Interviewer: How does the starting design sit on its target, a DUF3795 domain-containing protein from a Thermoproteota archaeon?

Target: MSKLAGRCGIYCGACVIHRIFKDKDLERAKIVAERFNCPPDLVKCNGCQNPELGDWSFGNNPDGSERCEIQKCLDSKGYDFCYQCPNLTECDLLRELNGRYEGVPYHNLKRLKEIRKEAWLEEQESMWKCPECGSPIDFFVENCRKCGADLRETRKENIERIKSF

Starting minibinder: MTEEERERRRQLKRELVPFFEPMFIPPVRKGKVTPEEFEAWAVEDDDDPAYHAKIRAAVERLARLQ

Here is the predicted structure of the unmutated complex.
């Protein structure tokens, strides 16, 4: 779905919150909800591009009262994606996010600038699947939630591929 | 909770910590959450010293935001 193109360069289909919600992963929803002292059914997100009210807060306010700082910045500037911002390489918010995701957001933003969003979504979806069972996976998971397959090599290969585009 | 359930919970929390650490950056900068609150949750019921050292490093990164 077009909502899954993260405005900051994250593929929302591989986001932990989106996977917990779409896959009905109650076990992980409870752990996330416990940390933020909220009901597990608030652990949901339909994607960053045109988020719905009640989609996941970024840990500031689990009840959705404060949005992501990157989303607020883009809205105030009238951009859809961070690659449209002239301060892209100087932005501390994005630099920190990029470091946490091992360089993936910067490379994804570059790719999104070069190809159609729909083509990019097809690429990302094909990469973030379990190689054994085809189930969608998130960036951080070490074992496939459906079949138990070890995903560490898949993650490494996906990161390398994203960086080589 | 059985010991098997405790171990499964520990494994799932360890996988989720890299996702959670970036989520703490805005609230720590705003003074809404302390790095120590993150640490307490992350190491709860987990006595592995190597894991505690990894969490300590994350706490130090968050503390620099204050």

Designer: Mostly through its first helix. Binder Leu12 and Leu16 lie against target Ile31, while Phe19, Phe20 and Met23 cover a hydrophobic patch including target Val16, Ile17, Phe36 and Trp56. Salt bridges flank them. None of these binders has been made or tested, so all structures and outcomes are computed.

Interviewer: Take F19Y+F24W+P27H. Phe19 touches target Val16, Ile17 and Phe140, Phe24 touches target Arg35, and Pro27 has no steady partner. Is affinity likely to rise or fall?

Designer: Likely neither, so the starting design stays. Tyr19 keeps the same neighbours, Trp24 adds target Phe36, and His27 grazes target Glu66. Aromatic replacements probably preserve the packing.

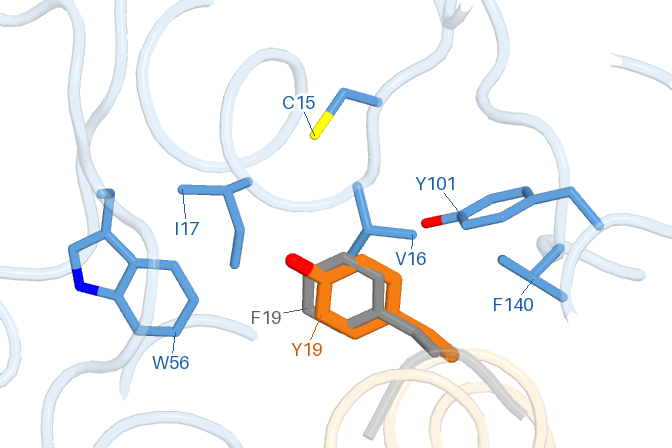
F19Y near target Val16, Ile17 and Phe140, with the old side chain gray, the new one orange and target residues blue. Here and below, any dashes link polar atoms that lie close in one sampled model; the description keeps to bonds found in a majority of the models.

Interviewer: In E15R+W41Y, Glu15 starts beside the similarly charged target Glu142, and Trp41 against target Ile31 and Arg35. Up, down or flat?

Designer: Sharply down in the prediction. No reliable pose emerges, though arginine should suit an acidic neighbour. Shrinking Trp41 may remove support, but either substitution could be responsible.

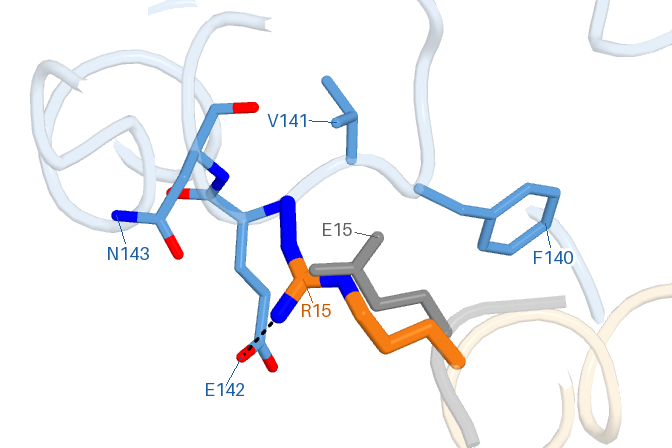
E15R near target Phe140, Glu142 and Asn143.

Interviewer: What does L16K+R61D+L65D do to binding? Leu16 contacts target Ile31, Arg61 is near target Arg100, and Leu65 brushes target Glu96.

Designer: It is predicted to lower it greatly, leaving the placement uncertain. Charge on a hydrophobic contact and an acid near target Glu96 are both plausible costs.

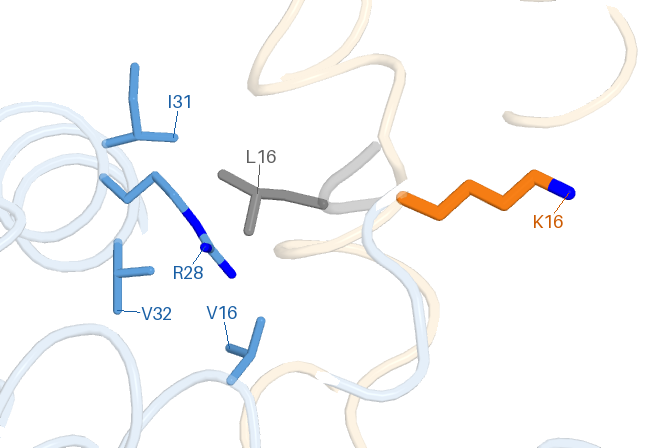
L16K near target Val16, Ile31 and Val32.

Interviewer: Suppose R9M+E21K replaces the salt bridges from Arg9 to target Glu34 and Glu21 to target Arg100. A poorer binder?

Designer: No, about as good in the model, and it isn't kept. Met9 meets target Glu27 and Ile31, while Lys21 finds no lasting partner. Either those bridges matter little or new packing compensates.

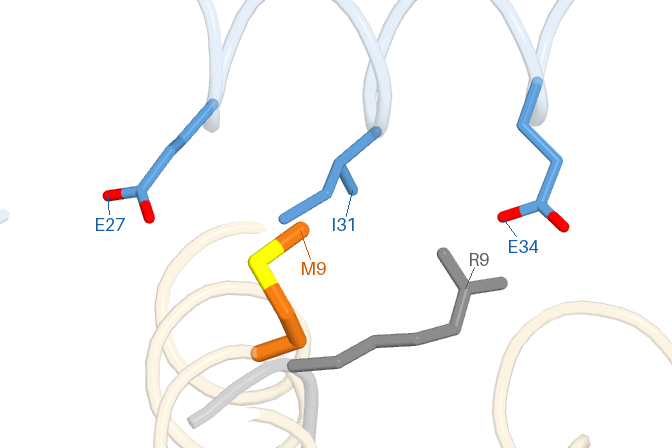
R9M near target Glu27, Ile31 and Glu34.

Interviewer: With L12R+F38S, Leu12 starts against target Glu27, Arg28 and Ile31, and Phe38 skims target Arg35. Gain or loss?

Designer: A large predicted loss, without a dependable pose. Arginine may clash electrically with target Arg28, and serine could weaken the binder's own core.

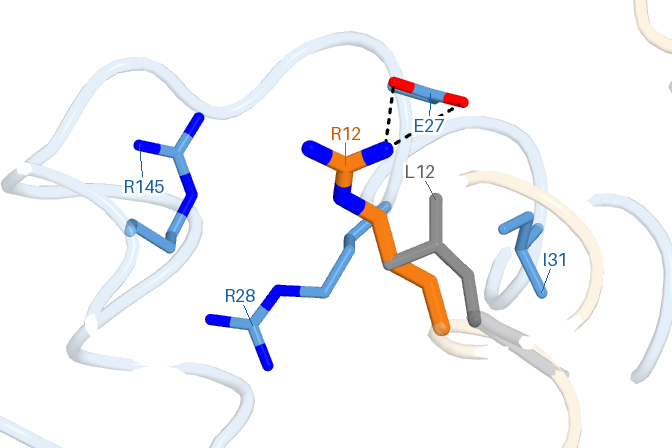
L12R near target Glu27, Arg28 and Ile31.

Interviewer: R9Q+L65V changes Arg9, paired with target Glu34, and Leu65, just reaching target Glu96. Which way does binding go?

Designer: Well up, by prediction, making this the best design so far. The pose shifts: Val65 rests against target Glu96, binder Ile25 gains target Arg100, and Gln9 only brushes target Glu27 and Ile31. The shorter valine may allow closer seating, though the substitutions aren't separated here.

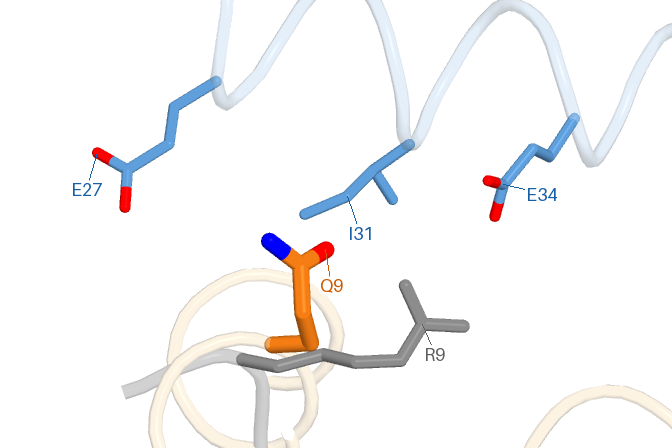
R9Q near target Glu27, Ile31 and Glu34.

Interviewer: On that new base, does M23Q+P27K raise, lower or preserve binding? Met23 contacts target Phe36, Trp56 and Arg67; Pro27 grazes target Asn61, Asp63 and Ser65.

Designer: It lowers predicted binding considerably. Gln23 retains only target Phe36, which Lys27 just reaches. A polar amide probably fills this aromatic site poorly, and losing proline may alter the backbone.

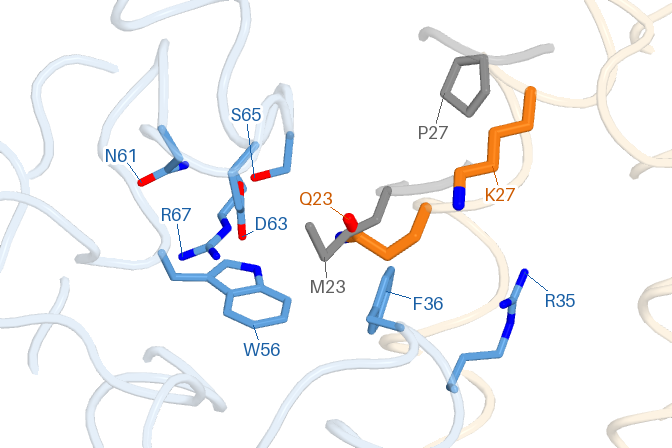
M23Q+P27K near target Phe36, Trp56, Asp63 and Arg67.

Interviewer: Would I25V+V65L make a poorer binder? Both old residues touch target Glu96, and Ile25 also meets target Arg100.

Designer: Yes, much poorer in the model. Val25 keeps only Glu96, Leu65 loses steady contact, and binder Lys30 loses its bridge to target Glu66. Restoring leucine may undo the earlier gain, though Val25 clouds that reading.

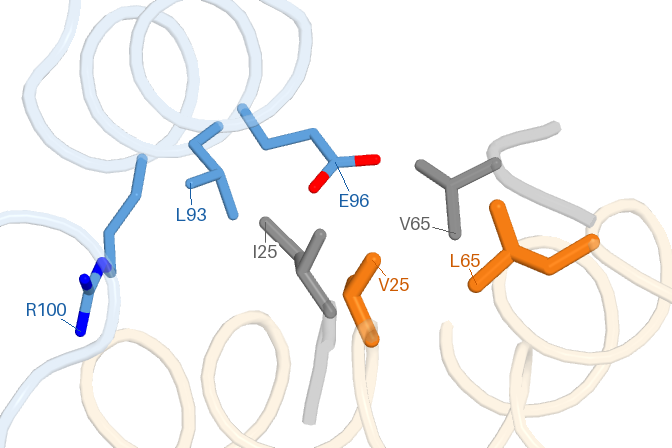
I25V+V65L near target Leu93, Glu96 and Arg100.

Interviewer: How about affinity with R8H+F20K+F24G? Arg8 pairs with target Glu27, Phe20 covers target Val32, Arg35 and Phe36, and Phe24 also touches Arg35.

Designer: It is likely to fall steeply, and no convincing pose forms. Stripping the rings and putting lysine beside target Arg35 probably disrupts the central packing.

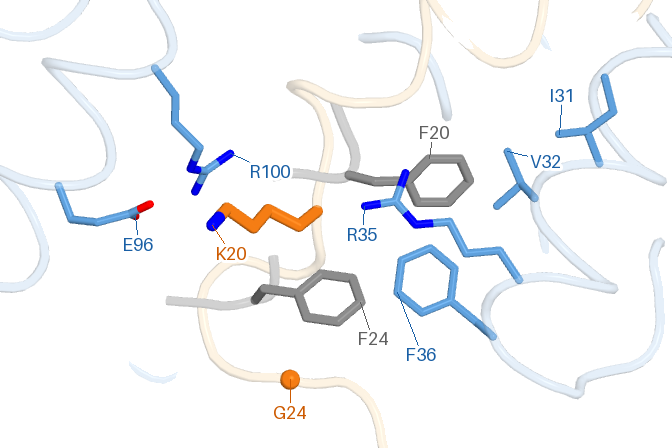
F20K+F24G near target Val32, Arg35 and Phe36.

Interviewer: F20Y+K32R alters that same Phe20, plus Lys32, which lies against target Asp63. Up, down or flat?

Designer: Far down, as computed. Tyr20 keeps its neighbours and hydrogen-bonds to the backbone of target Ile31 and Val32, while Arg32 loses steady contact. Burying a hydroxyl may cost more than those bonds repay, but the contacts don't settle it.

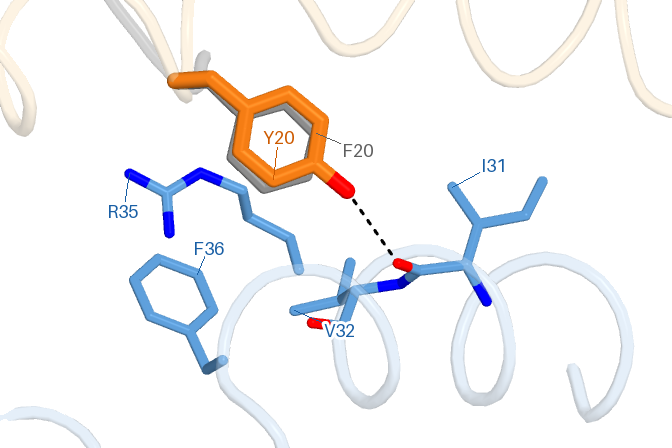
F20Y near target Ile31, Val32, Arg35 and Phe36.

Interviewer: What is the effect of F24Y+V33A? Phe24 leans on target Arg35, and Val33 lightly touches target Asp63.

Designer: Predicted binding drops, though less drastically. Tyr24 adds a hydrogen bond to Arg35, but Ala33 has no steady partner and binder Lys30's bridge to target Glu66 goes. Those losses may outweigh the bond.

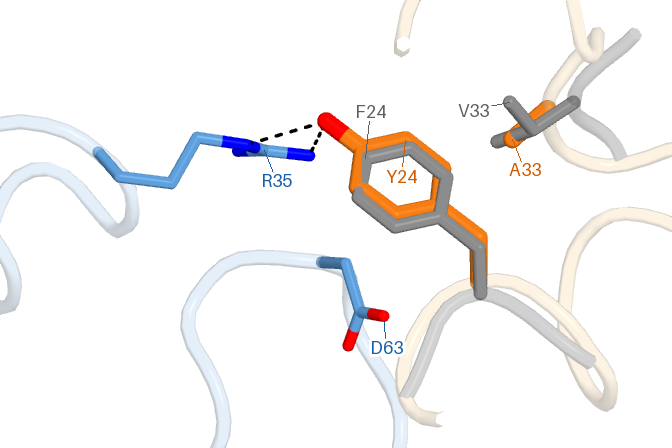
F24Y+V33A near target Arg35 and Asp63.

Interviewer: Suppose E15L+K30N were present. Glu15 sits near target Glu142, and Lys30 bridges target Glu66 and Glu69. Is the binder poorer?

Designer: Yes, it is predicted to be far poorer. Leu15 contacts Glu142 without the repulsion, but Asn30 holds neither acid. Losing lysine's charge and reach is a plausible cause.

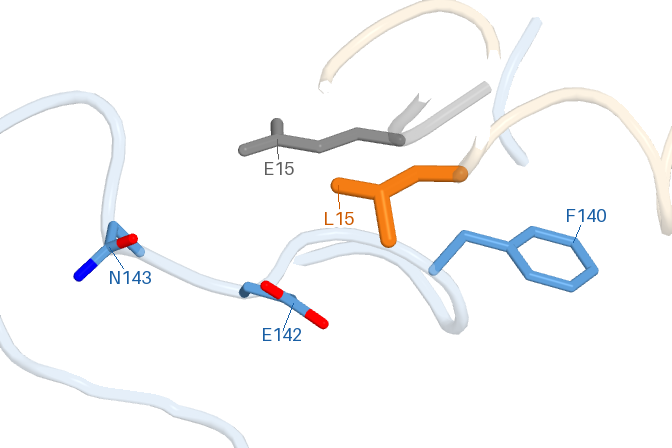
E15L near target Phe140, Glu142 and Asn143.

Interviewer: Does E15T+F20S+F24L gain or lose affinity? Glu15 again neighbours target Glu142, Phe20 covers target Val32, Arg35 and Phe36, and Phe24 meets Arg35.

Designer: It likely loses a great deal. The pose shifts, with Thr15 against target Glu142, Leu24 moving to target Glu96, and Ser20 keeping only Arg35, with a backbone hydrogen bond. Serine probably leaves the hydrophobic patch underfilled.

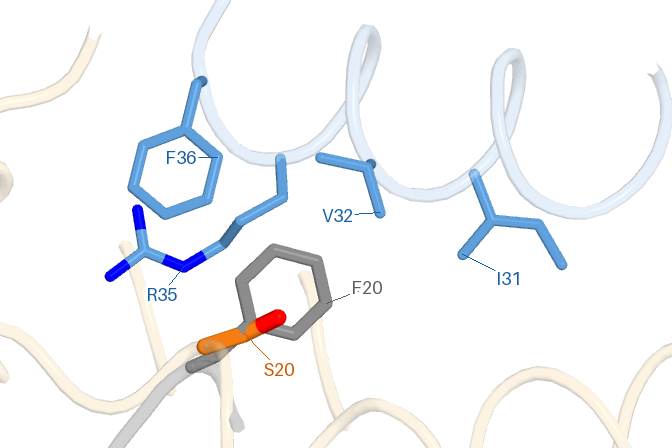
F20S near target Val32, Arg35 and Phe36.

Interviewer: In L12V+K30Q+L62Q, Leu12 starts on target Glu27 and Ile31, Lys30 pairs with target Glu66 and Glu69, and Leu62 skims target Arg100. Which direction?

Designer: Steeply down in the prediction, with no trustworthy placement. Shorter reach at 12, lost charge at 30 and polarity at 62 could each contribute.

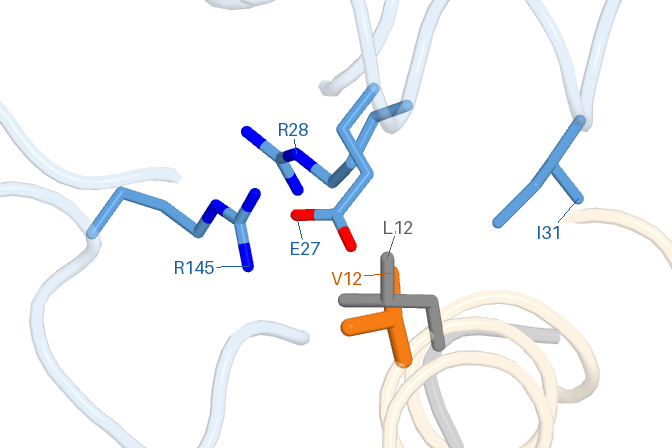
L12V near target Glu27, Arg28 and Ile31.

Interviewer: Does P22M+I25A+K54Q raise or lower binding? Pro22 touches target Arg100, Ile25 touches target Glu96 and Arg100, and Lys54 has no steady partner.

Designer: It raises predicted binding, and this becomes the best design so far. Met22 reaches target Leu97, Arg100, Tyr101 and Phe140, Ala25 keeps Glu96, and Gln54 stays unengaged. Flexible methionine probably fills space proline cannot, perhaps helped by the smaller alanine, though no design isolates it.

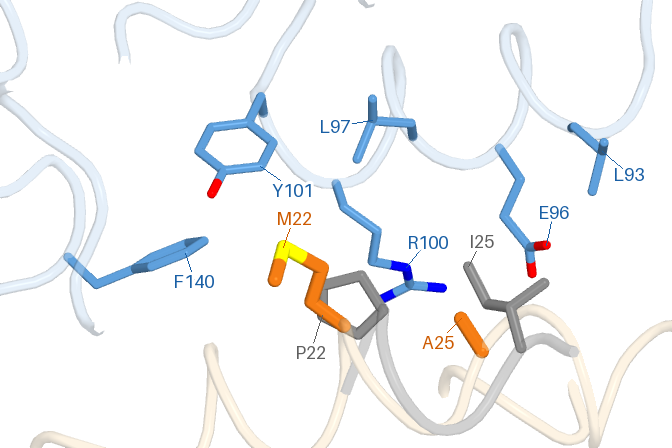
P22M+I25A near target Glu96, Leu97, Arg100, Tyr101 and Phe140.

Interviewer: Would adding F19Y+E21I make that design poorer? Phe19 now contacts target Val16, Ile17, Phe36 and Trp56, and Glu21 pairs with target Arg100.

Designer: Yes, much poorer, as modelled. Tyr19 trades Phe36 and Trp56 for target Phe140, which binder Met22 loses, and Ile21 scarcely reaches Arg100. Tyrosine and loss of that bridge were each tolerated in earlier combinations, so competition with Met22 may be the difference.

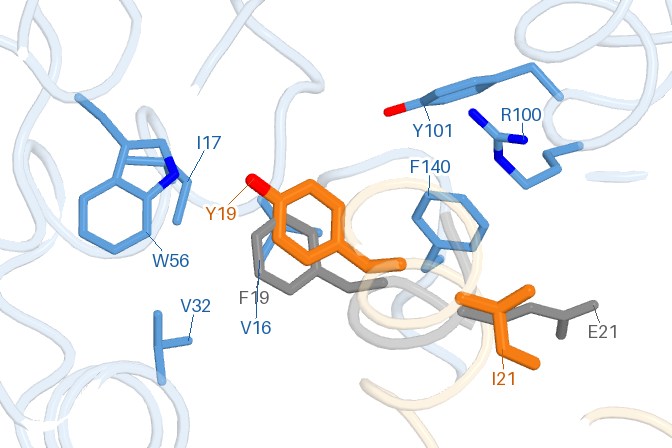
F19Y+E21I near target Val16, Trp56, Arg100 and Phe140.

Interviewer: Is F24E+Y51F+R61L likely to gain affinity? Phe24 now lies on target Phe36, Asn61 and Pro62, Tyr51 grazes target Arg35, and Arg61 is near target Arg100.

Designer: No, a large loss is expected. The pose shifts, and Glu24 bridges to Arg35 and keeps Phe36 but leaves Asn61 and Pro62. Phe51 has no steady contact, and Leu61 brushes Arg100. The salt bridge probably cannot replace the ring's packing.

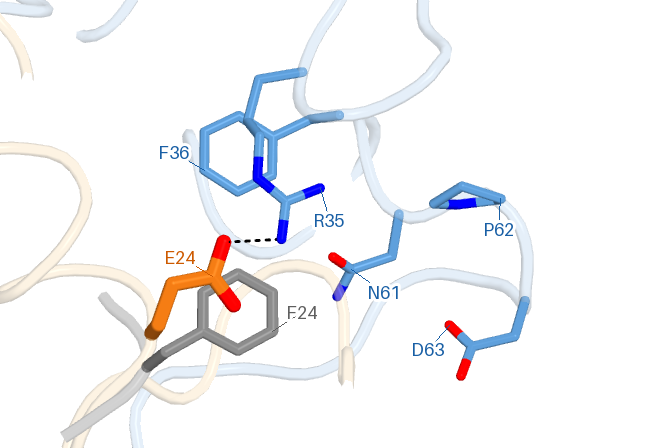
F24E near target Arg35, Phe36, Asn61 and Pro62.

Interviewer: Which design is best overall?

Designer: The one carrying R9Q+P22M+I25A+K54Q+L65V, predicted to bind far better than the start, with a confidently modelled interface.

Its sequence: MTEEERERQRQLKRELVPFFEMMFAPPVRKGKVTPEEFEAWAVEDDDDPAYHAQIRAAVERLARVQ

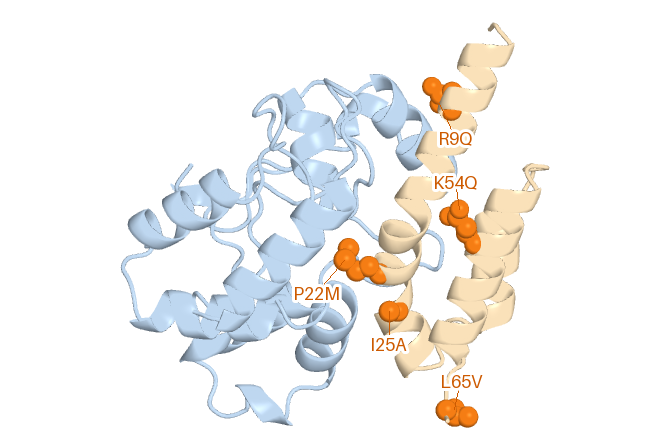
The final complex, with the target pale blue, the binder pale orange and side chains that differ from the start as orange spheres.

Interviewer: What does this target want from a binder?

Designer: The predictions favor a hydrophobic face along the first helix. That means leucines at binder positions 12 and 16 against target Ile31, phenylalanines at 19 and 20 with methionine at 23 around target Phe36, and an aromatic ring at 24. They also favor methionine at 22 reaching toward target Leu97 and Tyr101, together with alanine at 25. Around that face, the preferred design has Gln9 and Val65, keeps Lys30 by target Glu69, and holds Trp41 against target Arg35 and Phe36.

Since every design changes several residues, these preferences are inferences. They argue against putting charged or small polar side chains in the hydrophobic face, and against trading packing for an extra hydrogen bond or salt bridge. Even removing an apparent repulsion, at binder Glu15 or Arg61, brings no predicted gain in the combinations tried.